Biochemist: The target is a PD(D/E)XK endonuclease domain-containing protein from Candidatus Levybacteria.

Target sequence: MTHGVLPGIIAIVNTKRKGSLAVGEAIAYFTKNENSVLIPVSDCDKYDLAIDRDGIIKRIQCKYSNDNEPSGAFIVDLRTFGGYREKTYYAKYLKDDFDLLFVYCSNGDKYLIPMEKILGKSHLALGVKSWNEYKC

Starting minibinder: RWIRLTKRSPEDLVEELAEFGSRRALRYAIILALAYYKISSSSSSSSDDEAEFENLLKRLLERYRRRSQ

A model of the two together, with the target as the first chain:
């Protein structure tokens, strides 16, 4: 077991761990389903991955949820957050931000949802009702 | 701009991301190098390999922090 610089690196990775879990699951999922997976390297891109399947490019935003209600539904917050001079601003996703939302839930469930289905929503409740057709 | 992840050797991919050097590219390079290190350490590896990975991760992290400022 190392005790040098590695714990500091692990601590930084852990502060972004939830987002990294969803991205990792998405990479595995899309790779297994015969996609080339692409990483956007510009700092201004608003999505986590792109996939190429037979020449068709889709942009993927990834979310992780461990916030379940007593009903068993997993809540996904679709609001974006920004900060300016100690104030937090909320905004909703826009149609051109990405093409598909990939959600990884703490129970292992995965959802792949087209942007058209989430436009205008501030949250999703996955696992109980209308979203089951997007389980993947 | 995209960098293809699939069907790439991990070493080449980490090098390409680090060479591009944007904040996001460095973040992915760190994540991939760490994942590769964990996979390699579950198989037989020498202490020189561990030190080499730690030095790589340290350098990438310092570059990432500078780009975050």

Structural biologist: All the structures and binding outcomes here are computer predictions, not measurements.

Biochemist: Should the binder substitution R23K go into an affinity-maturation round?

Structural biologist: It's optional; predicted binding seems unaffected. In helix 2, arginine and lysine both hydrogen-bond to target D43 through their backbone, which may explain the tie. Lysine avoids arginine's close approach to the like-charged target K16, to no evident benefit. The starting sequence remains the working design.

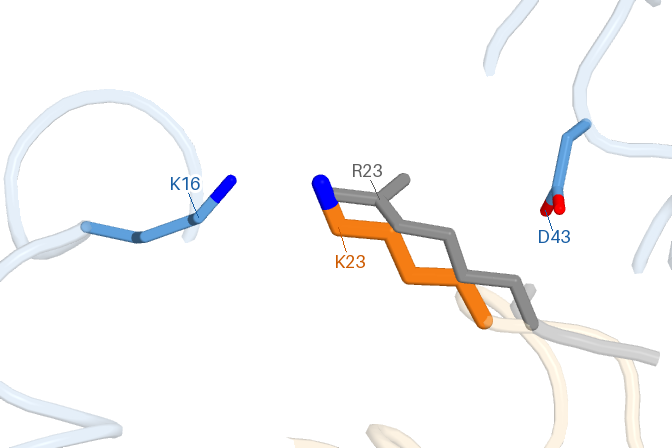
R23K near target K16 and D43, with the old side chain gray, the new one orange and target residues blue. Throughout, dashed lines are the polar contacts of just the one model drawn; only those that persist from model to model count as bonds in the text.

Biochemist: Could R4F give the binder a tighter hold?

Structural biologist: No, the predicted hold is looser. R4, on the binder's strand, rests against target L38. Phenylalanine might seem a good partner for leucine, but the variant has no reliable placement, so the cause is unclear. R4 stays.

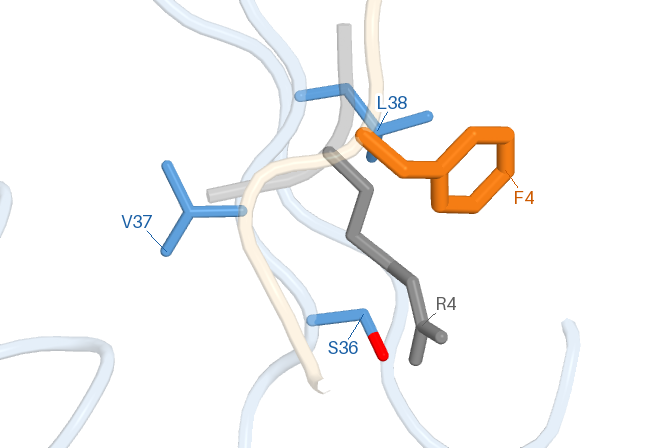
R4F with target S36, V37 and L38.

Biochemist: How does L5H compare with the working design?

Structural biologist: It probably underperforms. Just past the strand, L5 touches target I27, V37 and I39 and pairs its backbone with that of V37. The variant's pose is uncertain, but a polar histidine plausibly suits this greasy patch less well. Leucine is kept.

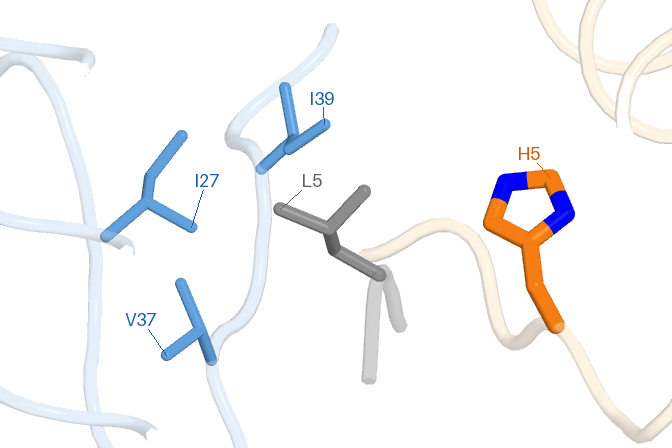
L5H laid onto the earlier design's pose, with target I27, V37 and I39.

Biochemist: What happens to binding if we go with L61E?

Structural biologist: It's predicted to be roughly unchanged, so leucine stays. L61, in helix 3, lies against target I12. The glutamate variant can't be placed with confidence, which makes the tie hard to interpret.

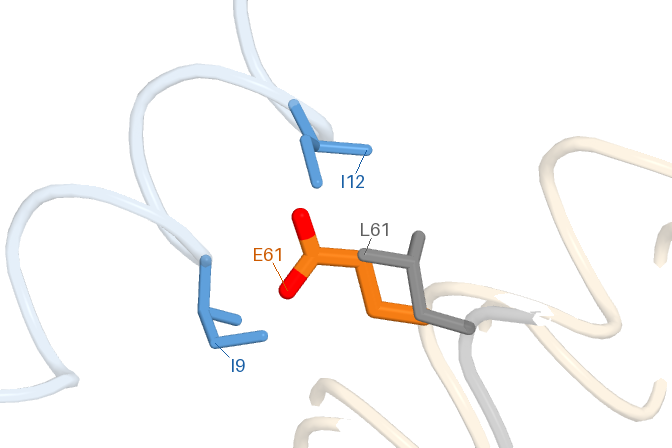
L61E with target I9 and I12.

Biochemist: Is L61K worth including in affinity maturation?

Structural biologist: It's optional, with little computed effect, and isn't carried forward. Lysine loses the contact with target I12. The binder shifts, its R4 gaining a salt bridge to target D52 and its I31 reaching target I12, while its T6 loses packing. With either charge tolerated, the leucine at 61 seems dispensable.

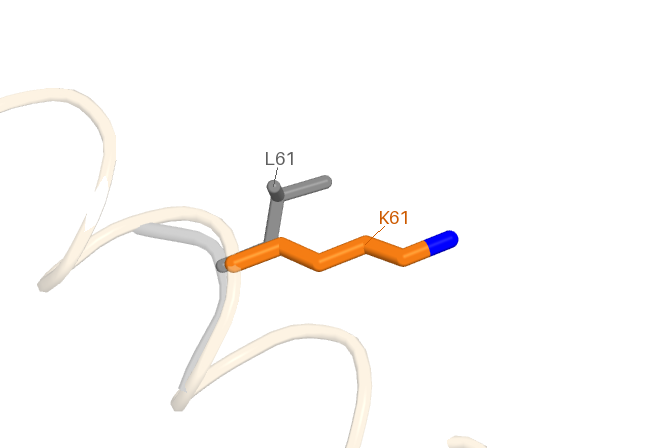
L61K with the old binder laid onto the new pose and no target residue close enough to draw.

Biochemist: Could L57E tighten the hold?

Structural biologist: Yes, a tighter hold is predicted. In helix 3, leucine touches target I9, whereas glutamate meets target V13 in a shifted pose. Binder R4 gains a salt bridge to target D52, and binder R24 engages target D43 and the backbone of S42, though binder T6 loses contacts. The benefit may come from that resettling, but the same salt bridge appears with L61K without a gain. L57E joins the working design.

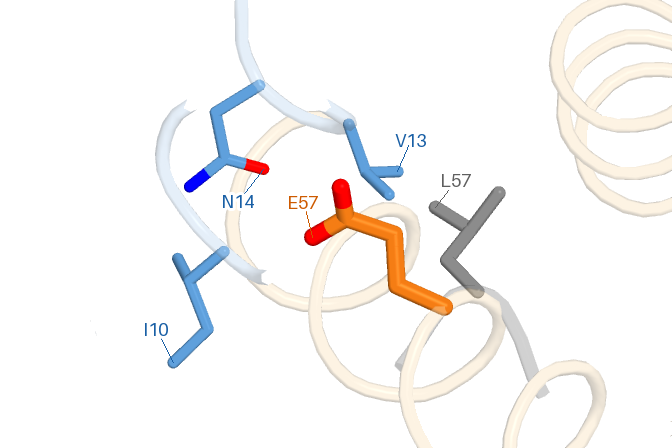
L57E with target I10, V13 and N14, the old binder laid onto the new pose.

Biochemist: How does L13Q measure up against that design?

Structural biologist: It probably outperforms it, and is carried forward. Neither residue at this helix 1 position makes a lasting target contact, and binder T6 loses its contact with target S36. The contacts don't explain the gain.

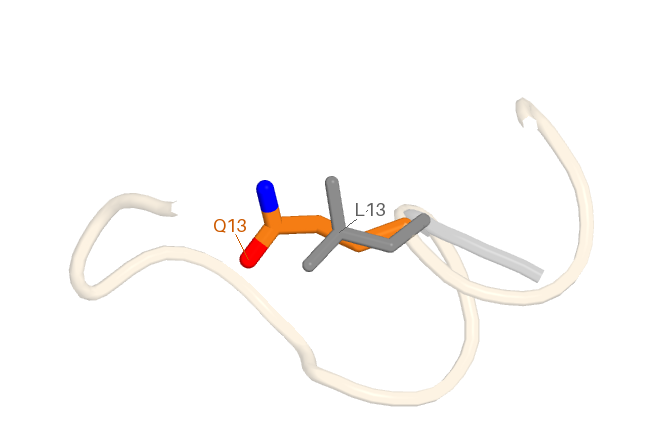
L13Q, with no target residue near enough to draw.

Biochemist: What happens with K38R?

Structural biologist: Predicted binding gets much weaker. K38, in helix 2, lies against target E25 and forms a salt bridge with it; arginine only grazes it. The pose moves, and binder L34 comes off target L21. The charge is conserved, so arginine's longer reach and broader tip may be the difficulty. Lysine stays.

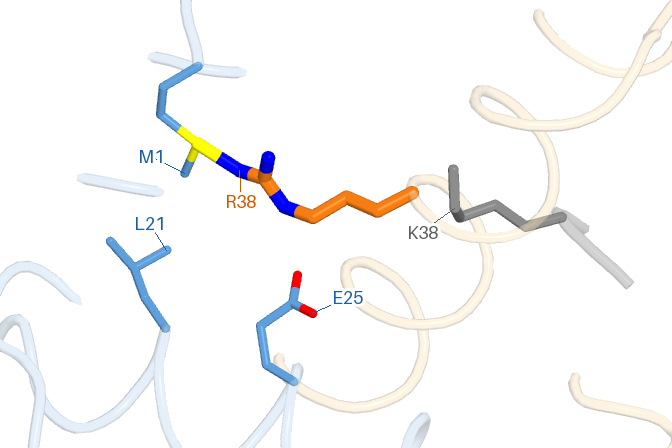
K38R with target M1, L21 and E25, the old binder laid onto the new pose.

Biochemist: Should W2E, I3Y, L17V and L26Y go into affinity maturation together?

Structural biologist: No; they seem to undermine predicted binding severely. On the strand, W2 nestles among target L38, I39, P40, Y47 and A50, while I3 pairs with the backbone of target I39 and touches V41. Binder L17 only brushes the target, and L26 has no steady contact. Trading the large indole for a charge is a likely cause, but there is no dependable new pose and no substitution is isolated. None is kept.

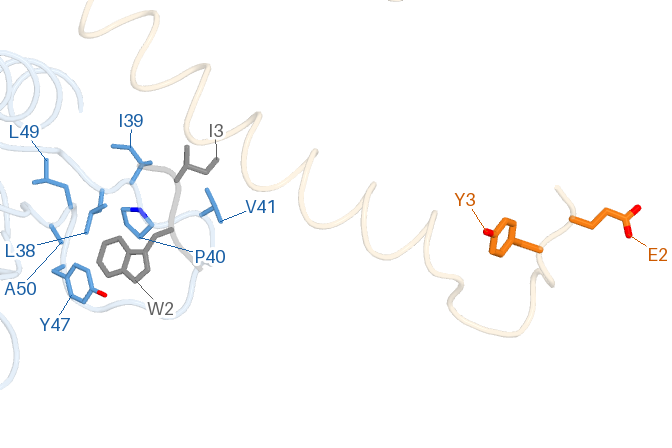
W2E and I3Y laid onto the earlier design's pose, with target residues including L38, I39, P40, V41 and Y47.

Biochemist: Could L17D, R24K, I31R and K58E give a firmer grip?

Structural biologist: No, the modelled grip is far looser, and the set is dropped. Binder R24 hydrogen-bonds to the target backbone at P40, S42 and Y47, a network lysine would struggle to reproduce. Charges also replace binder I31, which touches target S20 and V23, and binder L17, at the edge of target I39 and V41. Binder K58 has no steady partner. Without a trustworthy pose, the blame can't be divided.

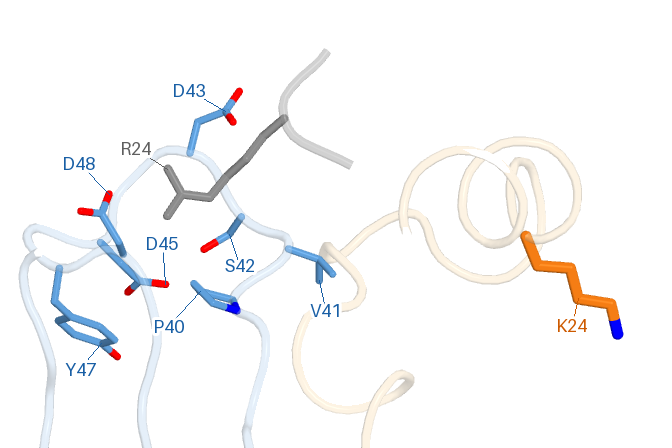
R24K laid onto the earlier design's pose, with target residues including P40, S42, D43 and Y47.

Biochemist: How do you rate E54W against the working design?

Structural biologist: It probably underperforms by a wide margin. E54, in helix 3, leans on target R17 and forms a salt bridge with it. Tryptophan removes the complementary charge and adds bulk. Either could matter, though the variant's placement is unresolved. E54 stays.

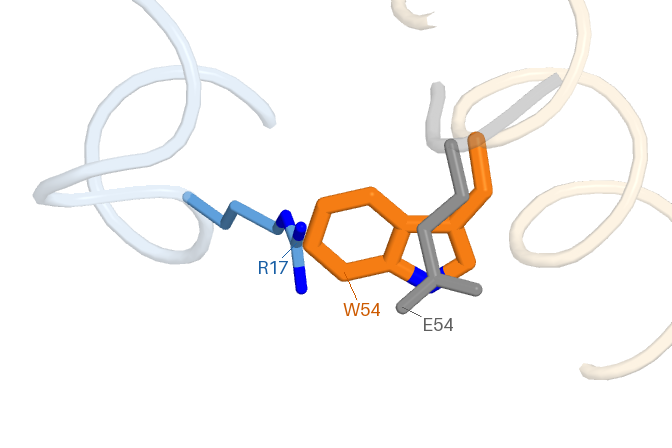
E54W laid onto the earlier design's pose, with target R17.

Biochemist: What does A35V do to binding?

Structural biologist: It's predicted to improve it. In helix 2, alanine touches target G24 and I27; valine covers target G24 and E25. Glycine leaves room on a helix surface, which valine may fill better. As the pose shifts, binder R24 gains a salt bridge to target D43 and binder Q13 a hydrogen bond to target T31, while binder K38 loses its bridge to target E25. The working design takes A35V.

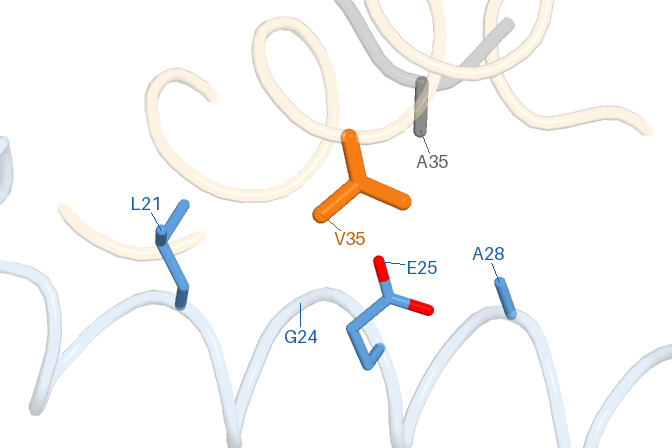
A35V with target L21, G24, E25 and A28, the old binder laid onto the new pose.

Biochemist: Does K58R belong in the affinity-maturation round?

Structural biologist: It's optional; computed binding is about the same. Neither side chain holds on to the target from this helix 3 position. Binder L26 and L61 pick up target I9 and V5, respectively, without a clear advantage, so K58 remains.

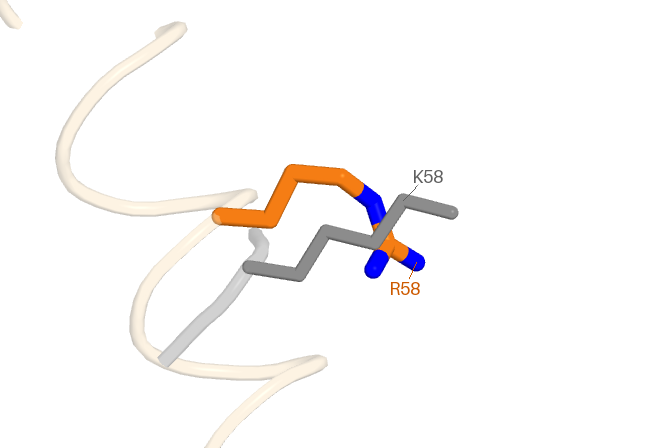
K58R, with no target residue close enough to show.

Biochemist: Could R23H strengthen the hold?

Structural biologist: No, it's expected to loosen it. Binder R23 now skims target G8 and A11, and histidine only skims target D43. Some contacts even appear elsewhere, including the bridge from binder K38 to target E25, so the contacts leave this loss unexplained. R23 stays.

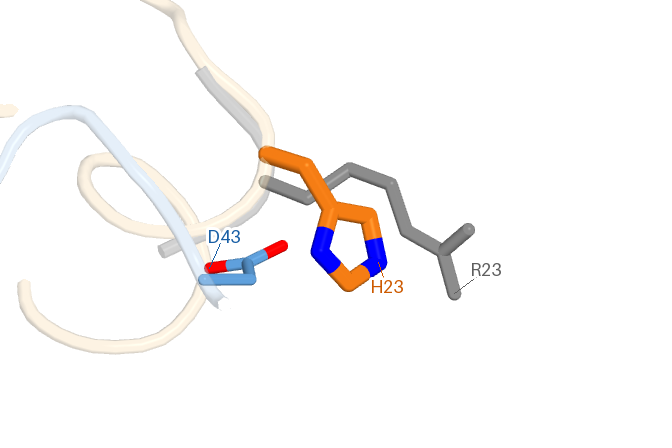
R23H with target D43, the old binder laid onto the new pose.

Biochemist: How does R27E fare against the working design?

Structural biologist: It probably does worse, and isn't kept. R27, in helix 2, makes glancing contact with target T15, and glutamate has no stable partner. The charge reversal may act indirectly, since the binder shifts and its L34 leaves target L21.

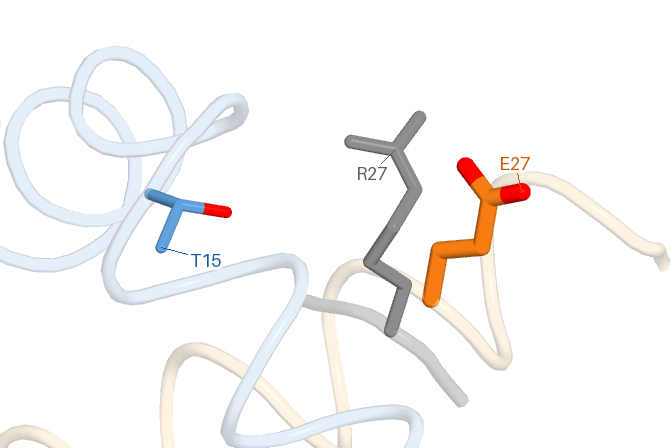
R27E with target T15.

Biochemist: What happens if we choose Y64V?

Structural biologist: Modelled binding becomes far weaker. Y64, in helix 3, rests on target I12. Valine touches target I9 instead, and binder L34 again loses target L21. A small branched side chain may be a poor substitute for the broad ring on this nonpolar surface. Tyrosine stays.

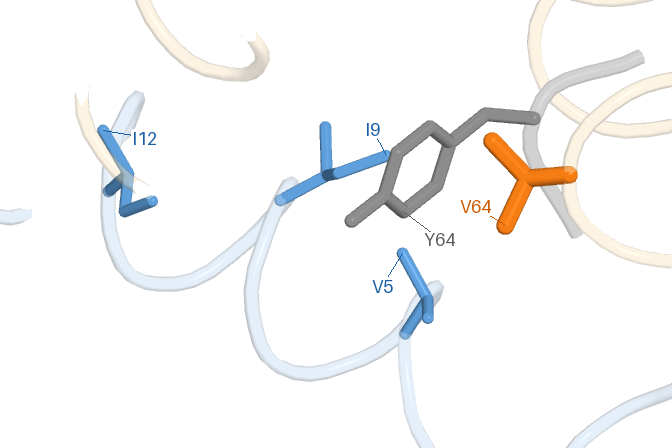
Y64V with target V5, I9 and I12.

Biochemist: Should Y64R go into affinity maturation?

Structural biologist: No; it seems to weaken predicted binding, though less drastically. Arginine finds no lasting contact to replace the one with target I12, the pose moves, and binder L34 parts from target L21. Both trials suggest that tyrosine's ring provides packing that neither replacement matches, and Y64 is retained.

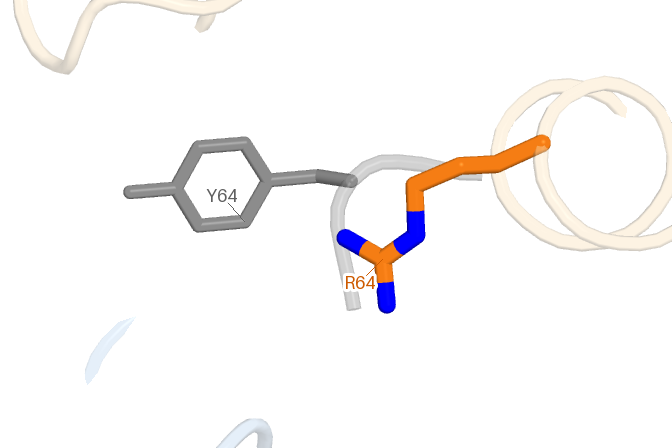
Y64R with the old binder laid onto the new pose and no target residue within drawing range.

Biochemist: Could T6R, D12E, Q13A and I31A together give a tighter hold?

Structural biologist: Yes, the computed hold is tighter, and all four enter the working design. Binder positions 6, in a loop, and 12, in helix 1, have no steady target contact before or after. Q13A gives up the hydrogen bond to target T31, while I31A keeps target S20 but loses T15. Binder F20, Y28 and L32 gain packing with target I39, D48 and A28, respectively, as binder L5 loses target I39. A smaller residue at 31 may let helix 2 settle better, but this trial can't credit any one substitution.

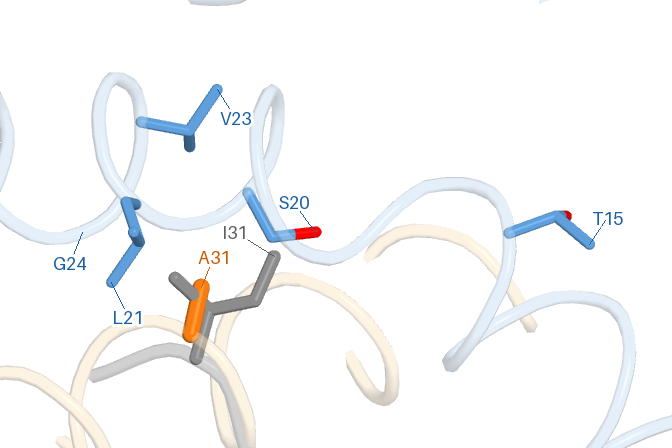
I31A with target T15, S20, L21, V23 and G24.

Biochemist: How does the combination of K7R, L34A, V35P and I39F compare?

Structural biologist: It probably falls far short of the working design, and is set aside. Binder L34 lies against target R17 and L21, and binder V35 against target G24 and E25. Their replacements lose those contacts, and the pose shifts. Either residue at binder position 7 just grazes target T31, and neither at binder position 39 makes steady contact. Lost packing and a proline inside helix 2 are plausible causes, though neither is tested alone.

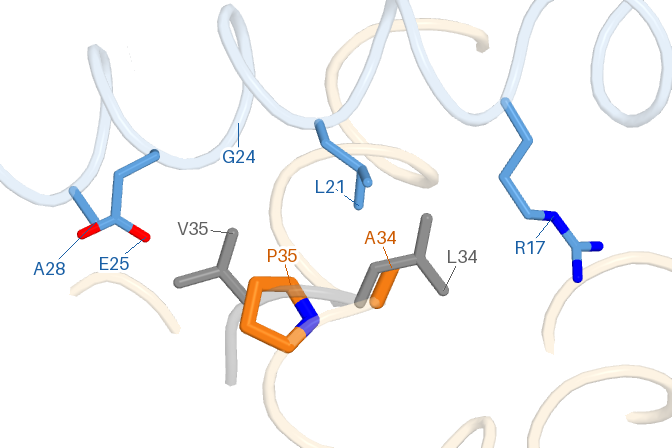
V35P and L34A with target R17, L21, G24, E25 and A28.

Biochemist: Which design comes out best overall?

Structural biologist: The one carrying T6R, D12E, L13A, I31A, A35V and L57E. It's predicted to bind far better than the start, with a confidently modelled interface.

Final sequence: RWIRLRKRSPEEAVEELAEFGSRRALRYAIALALVYYKISSSSSSSSDDEAEFENLEKRLLERYRRRSQ

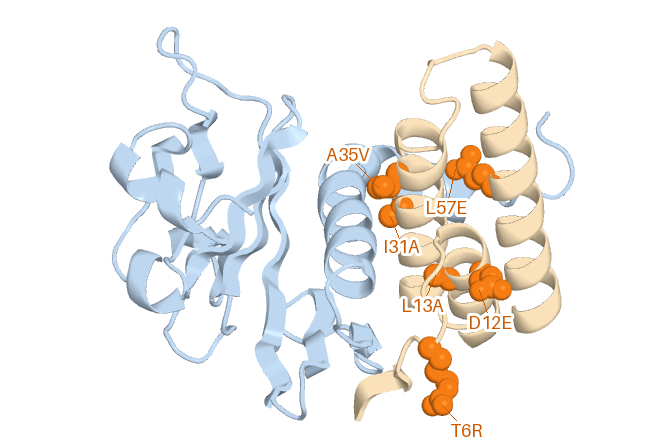
The final complex, with the target pale blue, the binder pale orange and side chains that differ from the start as orange spheres.

Biochemist: So what does this target want from a binder?

Structural biologist: The predictions favor a strand and adjoining loop that pair with the target backbone at V37, I39 and V41. Along that stretch, they favor a large aromatic at binder position 2, against target L38, P40 and A50; arginine at 4, bridging to target D52; and a nonpolar leucine at 5.

In helix 2, the favored arrangement has R24 hydrogen-bonding to the target backbone and Y28 covering target V23, I27 and I39. Binder A31, L32, L34 and V35 form a nonpolar face against the target helix, with valine preferred over alanine opposite target G24. Of those helix 2 positions, only 35 is tested alone. In helix 3, the predictions favor glutamate at 54 and 57, although neither has a steady contact in the final model, and tyrosine at 64, now against target I9.

Binder position 61 appears to tolerate either charge, and 23 and 58 either lysine or arginine. The predictions argue against phenylalanine at 4, histidine at 5 or 23, charge reversal at 27, tryptophan at 54 and removing the ring at 64. Even the conservative K38R fares badly. Less certainly, since the substitutions come in groups, they also disfavor charges at 2, 17 or 31 and proline in helix 2.